Interviewer: The target is an M67 family metallopeptidase from Paenibacillus: MDMDRPIILPEPVYRGLIRYCSEQSPCEACGLLLGSEAQGALHMERFVPVPNIAERPKHHFIMDPAALIPFLYPSPGEPAPAGIVHSHPRAAAVPSPEDLATPWSDIPSHWIVSLADPRSPVVRAYRYESGGRKYTELTWRLLRGGSGQAGDAESSVQ

The starting antibody Fv, with heavy (HC) and light (LC) chains each numbered sequentially, is: VH: EVQLVESGGGLVQPGGSLRLSCAASGFTLSGSWMHWVRQAPGKGLEWVAVVIIGGSRTNYADSVKGRFTISADTSKNTAYLQMNSLRAEDTAVYYCSRLTFGIGRIGIYWGQGTLVTVSS VL: DIQMTQSPSSLSASVGDRVTITCRASQDINVLYAWYQQKPGKAPKLLIYSADRLESGVPSRFSGSRSGTDFTLTISSLQPEDFATYYCQQINLRLYYSTFGQGTKVEIK

In silico complex, binder last:
Amino acid sequence: MDMDRPIILPEPVYRGLIRYCSEQSPCEACGLLLGSEAQGALHMERFVPVPNIAERPKHHFIMDPAALIPFLYPSPGEPAPAGIVHSHPRAAAVPSPEDLATPWSDIPSHWIVSLADPRSPVVRAYRYESGGRKYTELTWRLLRGGSGQAGDAESSVQ
Amino acid sequence: EVQLVESGGGLVQPGGSLRLSCAASGFTLSGSWMHWVRQAPGKGLEWVAVVIIGGSRTNYADSVKGRFTISADTSKNTAYLQMNSLRAEDTAVYYCSRLTFGIGRIGIYWGQGTLVTVSS
Amino acid sequence: DIQMTQSPSSLSASVGDRVTITCRASQDINVLYAWYQQKPGKAPKLLIYSADRLESGVPSRFSGSRSGTDFTLTISSLQPEDFATYYCQQINLRLYYSTFGQGTKVEIK
């Protein structure tokens, strides 16, 4: 089983992700990274924020299932869910035992954004092992400049 | 393997109370939608209640509102249905059912059921 | 609340027959739909989820479809083990409830 492939995170997606997590602090933020495979790499093309409906959102996250409905029916040719993101407003970007017990253990990547130092966010990505006790850190690269998506117009030449 | 096991069924008099349990194994309850569904003898399936584990959301069928309370204890990986003011029409097999979400798929799992008989 | 009207309530068929069971939702709903098979004394068994997706391990003779508020379960060639009762279900994720159709009993002719 090939467990590690290059993961590419475009700078606009990274900035949007950090902005959203910062705006939700001191509550844990959560959402999806949509991606596609090209040239043997996984490209994270879009961050989709999802409301956190946990009872105690400063310490836990539960993604709102109603916001996930569109992604239960993926459209052909569109990026598919490839990562789950959540933030640690006060803790390091390391999975907690509770994080590892997620019902989403079969998604390819789990991303944690630490805002323990809000001026210096830390973003790490993980693959969780079945059984809820182990994880492997994934390497990812920040891609500065143009992405594979349409530019700011969103009406890209298609 | 994902398993759901109901327990706590039995014979109870009208007006009495009973607490059903749904023990989960092979997964954690957190983030799950847990449902109770019942089936009276010779009748169809009737949805009873839902809880989103770890969330603040519950709901009940009109036939049980005010009498039944759904809850969960994540430390025991168990969901509960507290049934008060029981009536003869509450006699049924009670199933717990789990709804989960994955990429391009949902999971729907059922227990084997536990029989509740309300009779004098 | 959304009502699910299932028809027919029963039907008789022979092995090899094509069987069609329908459910109609009382209003246009953007929710999850499922079909179940149930045999006496057993828990319901999931056949179809998300209106038209076959559950793992379910024979390909079962299929589901949706047209507006109408949901259809089809058994393309009925087998002896398919004589059972079938239920449709809707799951409303926005309002946190679910309803079932009243069931269709499929009997040997």

Designer: Every structure and binding effect here is predicted, and none is measured.

Interviewer: True or false: the HC Gly104Arg variant is predicted to bind less tightly than the starting design.

Designer: False; it is predicted to bind more tightly and becomes the parent sequence. In CDR-H3, the glycine only grazes target Leu72. Arginine reaches target Asp106 and forms a salt bridge, which probably explains the gain.

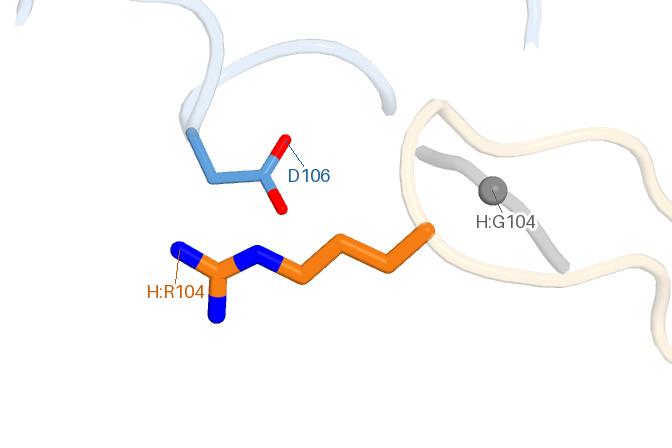
HC Gly104Arg near target Asp106, with old side chains gray, new ones orange and target residues blue. Only one of the repeated predictions is pictured each time, with dashes for its possible hydrogen bonds; the description keeps to bonds found in a majority of the models.

Interviewer: Is a variant combining HC Ser56Val, Gly102Arg and Ile103Val expected to bind worse?

Designer: No, better, so all three carry forward. In CDR-H2, position 56 goes from glancing contact to packing on target Glu55 and a backbone hydrogen bond with target Ile53. HC Arg102 forms a salt bridge to target Asp106 that glycine cannot, while position 103 trades target Trp104 and Ile107 for Pro81. This round can't apportion the credit.

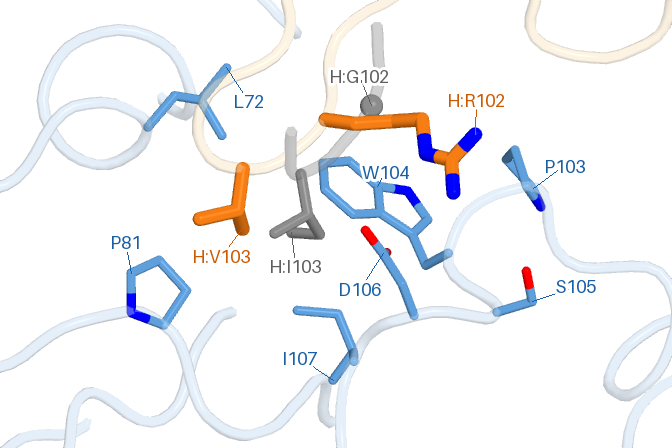
HC Ile103Val and Gly102Arg with target Pro81, Trp104, Asp106 and Ile107.

Interviewer: Does HC Gly31Thr hurt predicted binding?

Designer: Yes, badly. This CDR-H1 glycine skims target Ile62, whereas threonine packs on target Pro103. But HC Ile52 loses target Ile53 and Pro65, and HC Gly54 loses its backbone hydrogen bond to target Glu55. The branched side chain may dislodge neighboring CDR-H2.

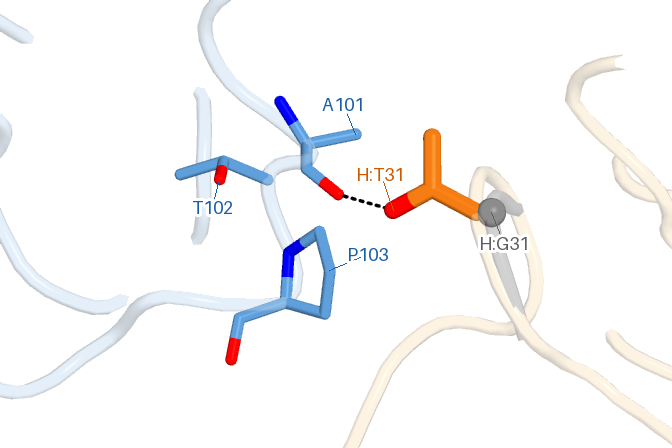
HC Gly31Thr beside target Ala101, Thr102 and Pro103.

Interviewer: Does HC Gly55Tyr leave predicted affinity intact?

Designer: Predicted affinity actually increases, giving a new parent sequence. The glycine makes only faint contacts, while the tyrosine ring covers target Ile62 and Pro65, a plausible hydrophobic gain. The pose shifts: those same HC Ile52 and Gly54 contacts disappear, but HC Arg105 and LC Tyr49 engage target Tyr73, and LC Asn30 meets target Ala66.

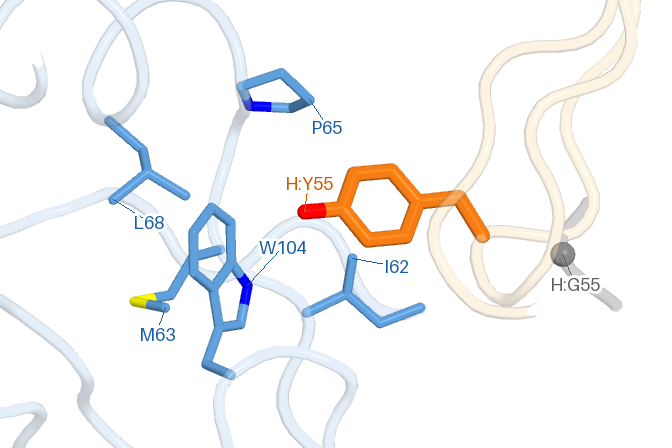
HC Gly55Tyr among target Ile62, Met63, Pro65, Leu68 and Trp104.

Interviewer: True or false: HC Ile106Leu weakens predicted binding relative to the parent sequence.

Designer: False; predicted binding is roughly equal, and isoleucine stays. Both side chains merely brush target Tyr73, so their shape seems to matter little at this CDR-H3 position.

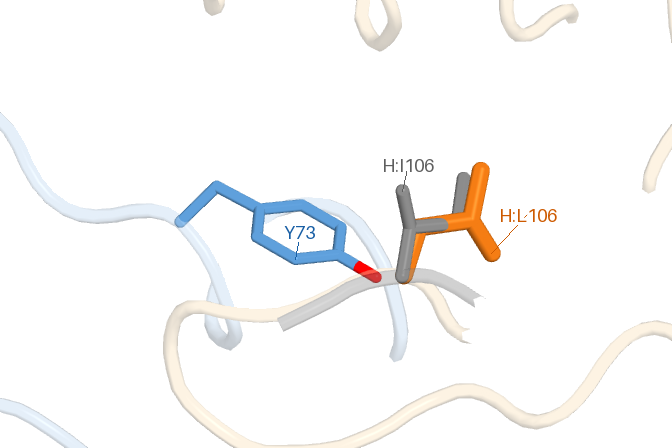
HC Ile106Leu near target Tyr73.

Interviewer: Is HC Tyr55Trp together with LC Leu93Ile expected to bind worse?

Designer: Yes, worse. Tryptophan keeps target Ile62 and Pro65 and adds Ile53. In CDR-L3, isoleucine keeps target Ala66 and Ile69 and adds Pro70. Yet LC Asn30 loses target Ala66, LC Tyr49 leaves target Tyr73, and LC Arg53 loses its hydrogen bond to that tyrosine's backbone. Either mutation could be responsible.

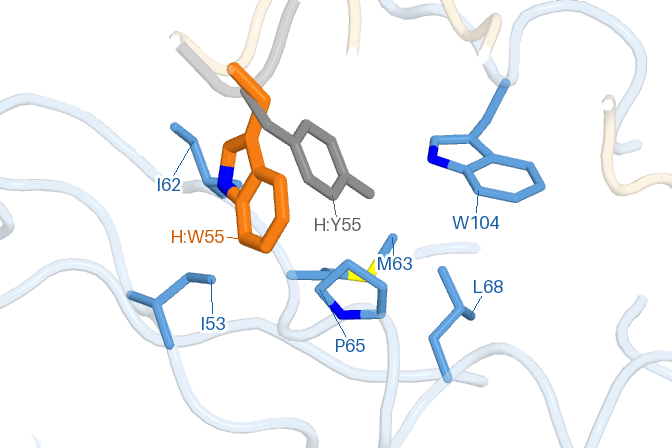
HC Tyr55Trp with target Ile53, Ile62 and Pro65.

Interviewer: Does HC Arg102Ile hurt binding in the model?

Designer: Yes, severely. In the parent sequence, the arginine pairs with target Asp106 and hydrogen-bonds to the backbone of target Pro103. Isoleucine's hydrocarbon side chain can do neither, and no reliable pose emerges.

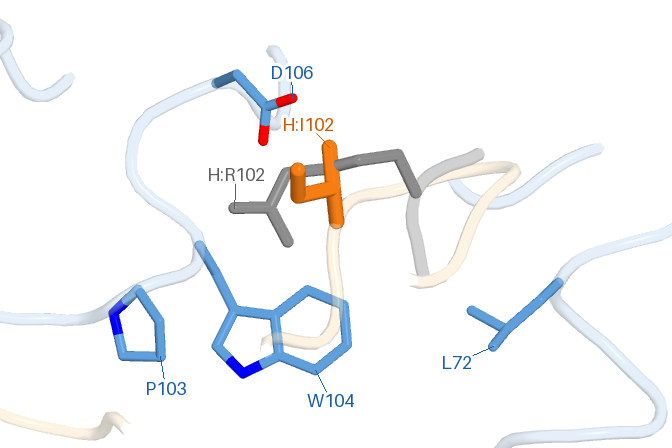
HC Arg102Ile near target Pro103 and Asp106.

Interviewer: Does HC Arg102Thr preserve computed affinity?

Designer: No, computed affinity drops sharply, and the binder's placement is uncertain. Threonine has a hydroxyl, but is presumably too short to replace arginine's hydrogen bond, and it has no charge for target Asp106.

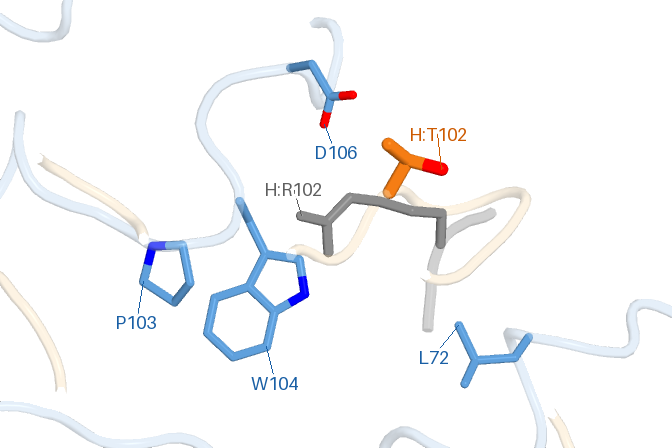
HC Arg102Thr near target Pro103, Trp104 and Asp106.

Interviewer: True or false: the variant with HC Phe101Ile and Arg102Gln is predicted to bind less tightly.

Designer: True, far less tightly in the prediction. Position 101 moves from target Ile69 to Pro65, and neutral glutamine only grazes the region around target Asp106. The pose shifts, costing HC Arg104 and Arg105 their hold on target Leu72, Tyr73 and Pro74. Losing Arg102 could suffice, so the effect of Phe101Ile is unclear.

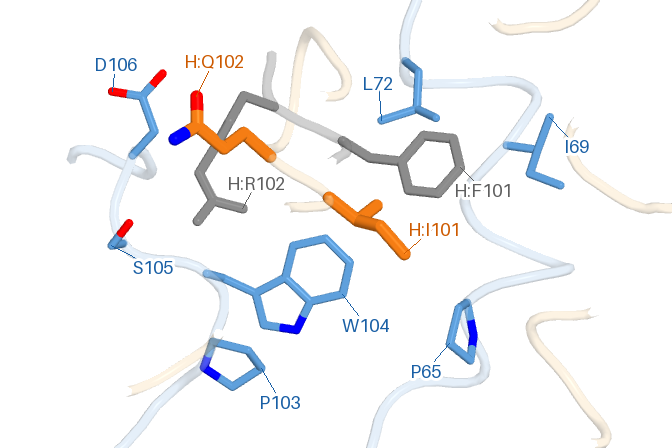
HC Arg102Gln and Phe101Ile with target Pro65, Ile69, Pro103 and Asp106.

Interviewer: Is the HC Arg102Asp variant expected to bind worse?

Designer: Yes, much worse, and the model can't place it with confidence. A negative charge replaces the positive partner of target Asp106. Repulsion may contribute, though neutral replacements also fare very poorly.

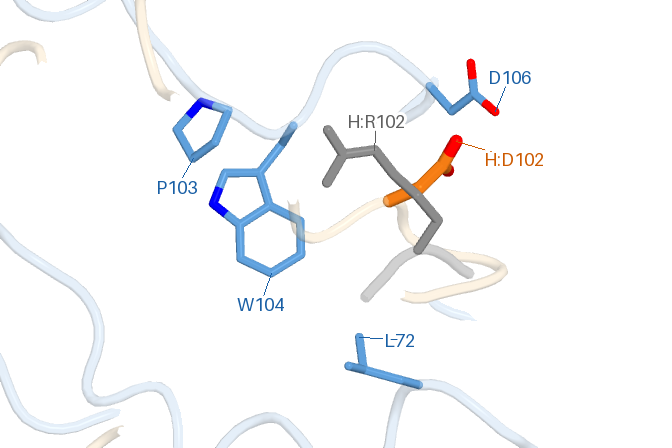
HC Arg102Asp near target Leu72, Pro103 and Asp106.

Interviewer: Does HC Gly31Ser harm predicted binding?

Designer: No, predicted binding is essentially unchanged, and glycine remains. Serine turns a light touch on target Pro103 into packing, without evident benefit. It may fit more easily than threonine, although that mutation comes from an earlier parent sequence.

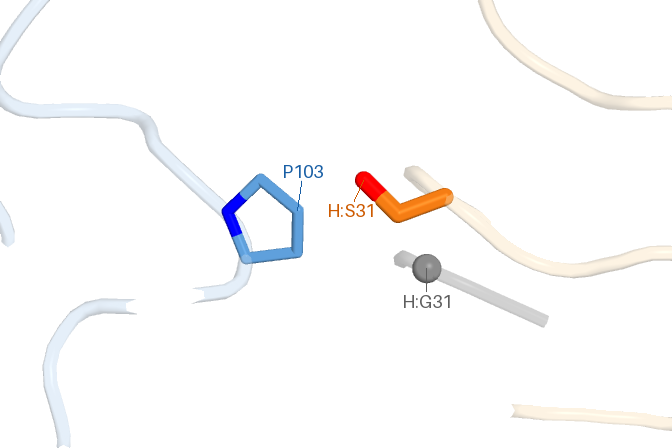
HC Gly31Ser beside target Pro103.

Interviewer: Does LC Leu93Val leave modelled affinity intact?

Designer: No, modelled affinity drops. Leucine spans target Ala66 and Ile69, but the shorter valine retains only Ile69. LC Asn30, Tyr49 and Arg53 lose the same contacts as in the round containing Leu93Ile. Valine and isoleucine both branch next to the backbone, which may seat the light chain less well.

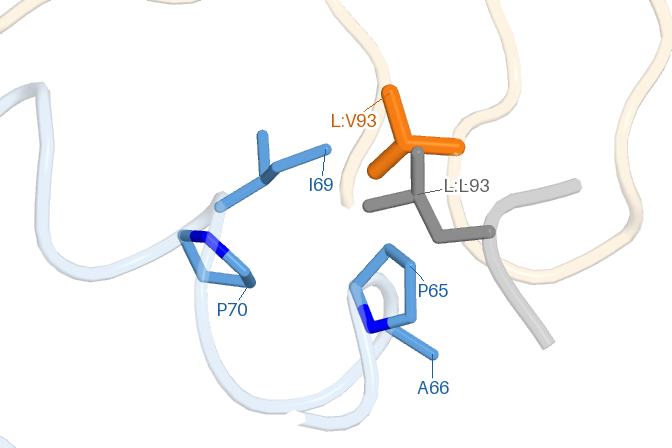
LC Leu93Val with target Pro65, Ala66, Ile69 and Pro70.

Interviewer: True or false: HC Arg102Gly loosens predicted binding.

Designer: True, predicted binding is far weaker, with no dependable pose. Glycine offers no side chain to target Pro103 or Asp106. The starting design has glycine here too, so the interface seems to have come to rely on arginine as other positions changed.

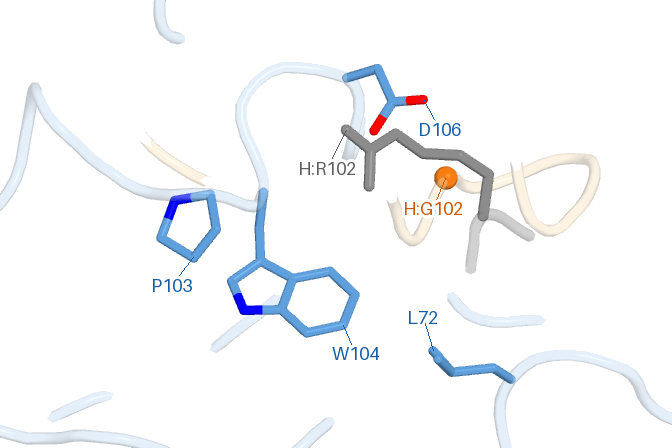
HC Arg102Gly near target Pro103, Trp104 and Asp106.

Interviewer: Is HC Gly54Glu combined with LC Leu32Tyr expected to bind worse?

Designer: No, better, and both are kept. HC position 54 goes from no consistent contact to packing on target Pro103. In CDR-L1, leucine skims target Ile69 and Tyr73, while tyrosine has no stable partner. HC Arg105 now makes the salt bridge to target Asp106, and HC Arg102 gives it up, gaining a backbone hydrogen bond to target Tyr73. Neither mutation can be credited alone.

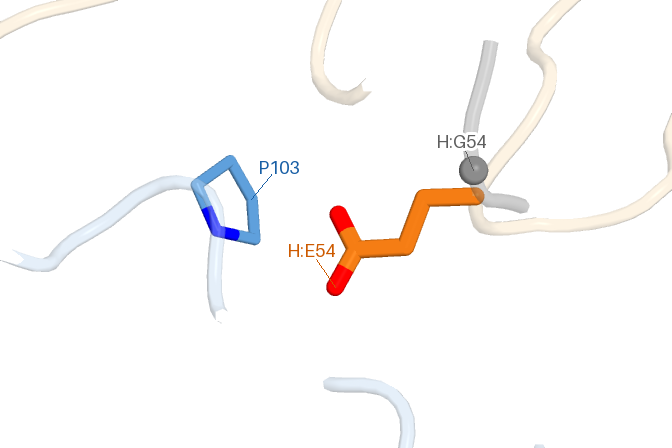
HC Gly54Glu beside target Pro103.

Interviewer: Which design comes out best overall?

Designer: That last one, predicted to bind far better than the start, with a confidently modelled interface. It carries HC Gly54Glu, Gly55Tyr, Ser56Val, Gly102Arg, Ile103Val and Gly104Arg, plus LC Leu32Tyr: VH: EVQLVESGGGLVQPGGSLRLSCAASGFTLSGSWMHWVRQAPGKGLEWVAVVIIEYVRTNYADSVKGRFTISADTSKNTAYLQMNSLRAEDTAVYYCSRLTFRVRRIGIYWGQGTLVTVSS VL: DIQMTQSPSSLSASVGDRVTITCRASQDINVYYAWYQQKPGKAPKLLIYSADRLESGVPSRFSGSRSGTDFTLTISSLQPEDFATYYCQQINLRLYYSTFGQGTKVEIK

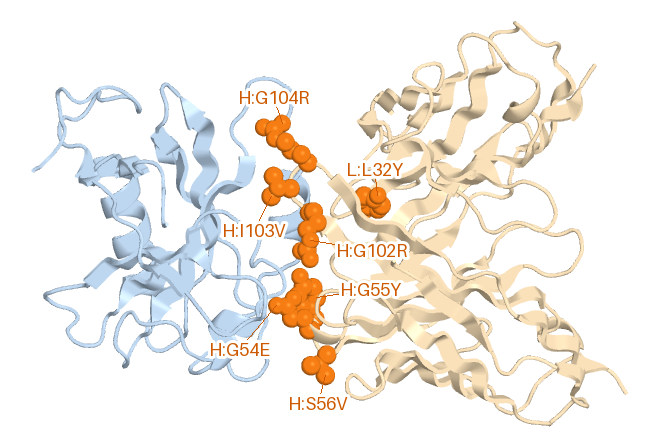
The final complex, with target pale blue, binder pale orange and side chains that differ from the start as orange spheres.

Interviewer: What does this target want from a binder?

Designer: The predictions favor an arginine-rich CDR-H3, at HC 102, 104 and 105, supplying a positive charge for target Asp106 and hydrogen bonds to the backbone of target Leu72, Tyr73 and Pro103. Every variant replacing HC Arg102 fares far worse, though its salt bridge can pass to a neighbor.

They also favor hydrophobic cover: tyrosine at HC 55 over target Ile62 and Pro65, and leucine at LC 93 across target Ala66 and Ile69. In the final model, HC Phe101 also rests on target Ile69, while LC Tyr49, Ser50 and Arg53 surround target Tyr73.

They favor keeping HC 31 small, and avoiding threonine there or branching next to the backbone at LC 93. Extra local packing appears to be of little use when it costs contacts elsewhere.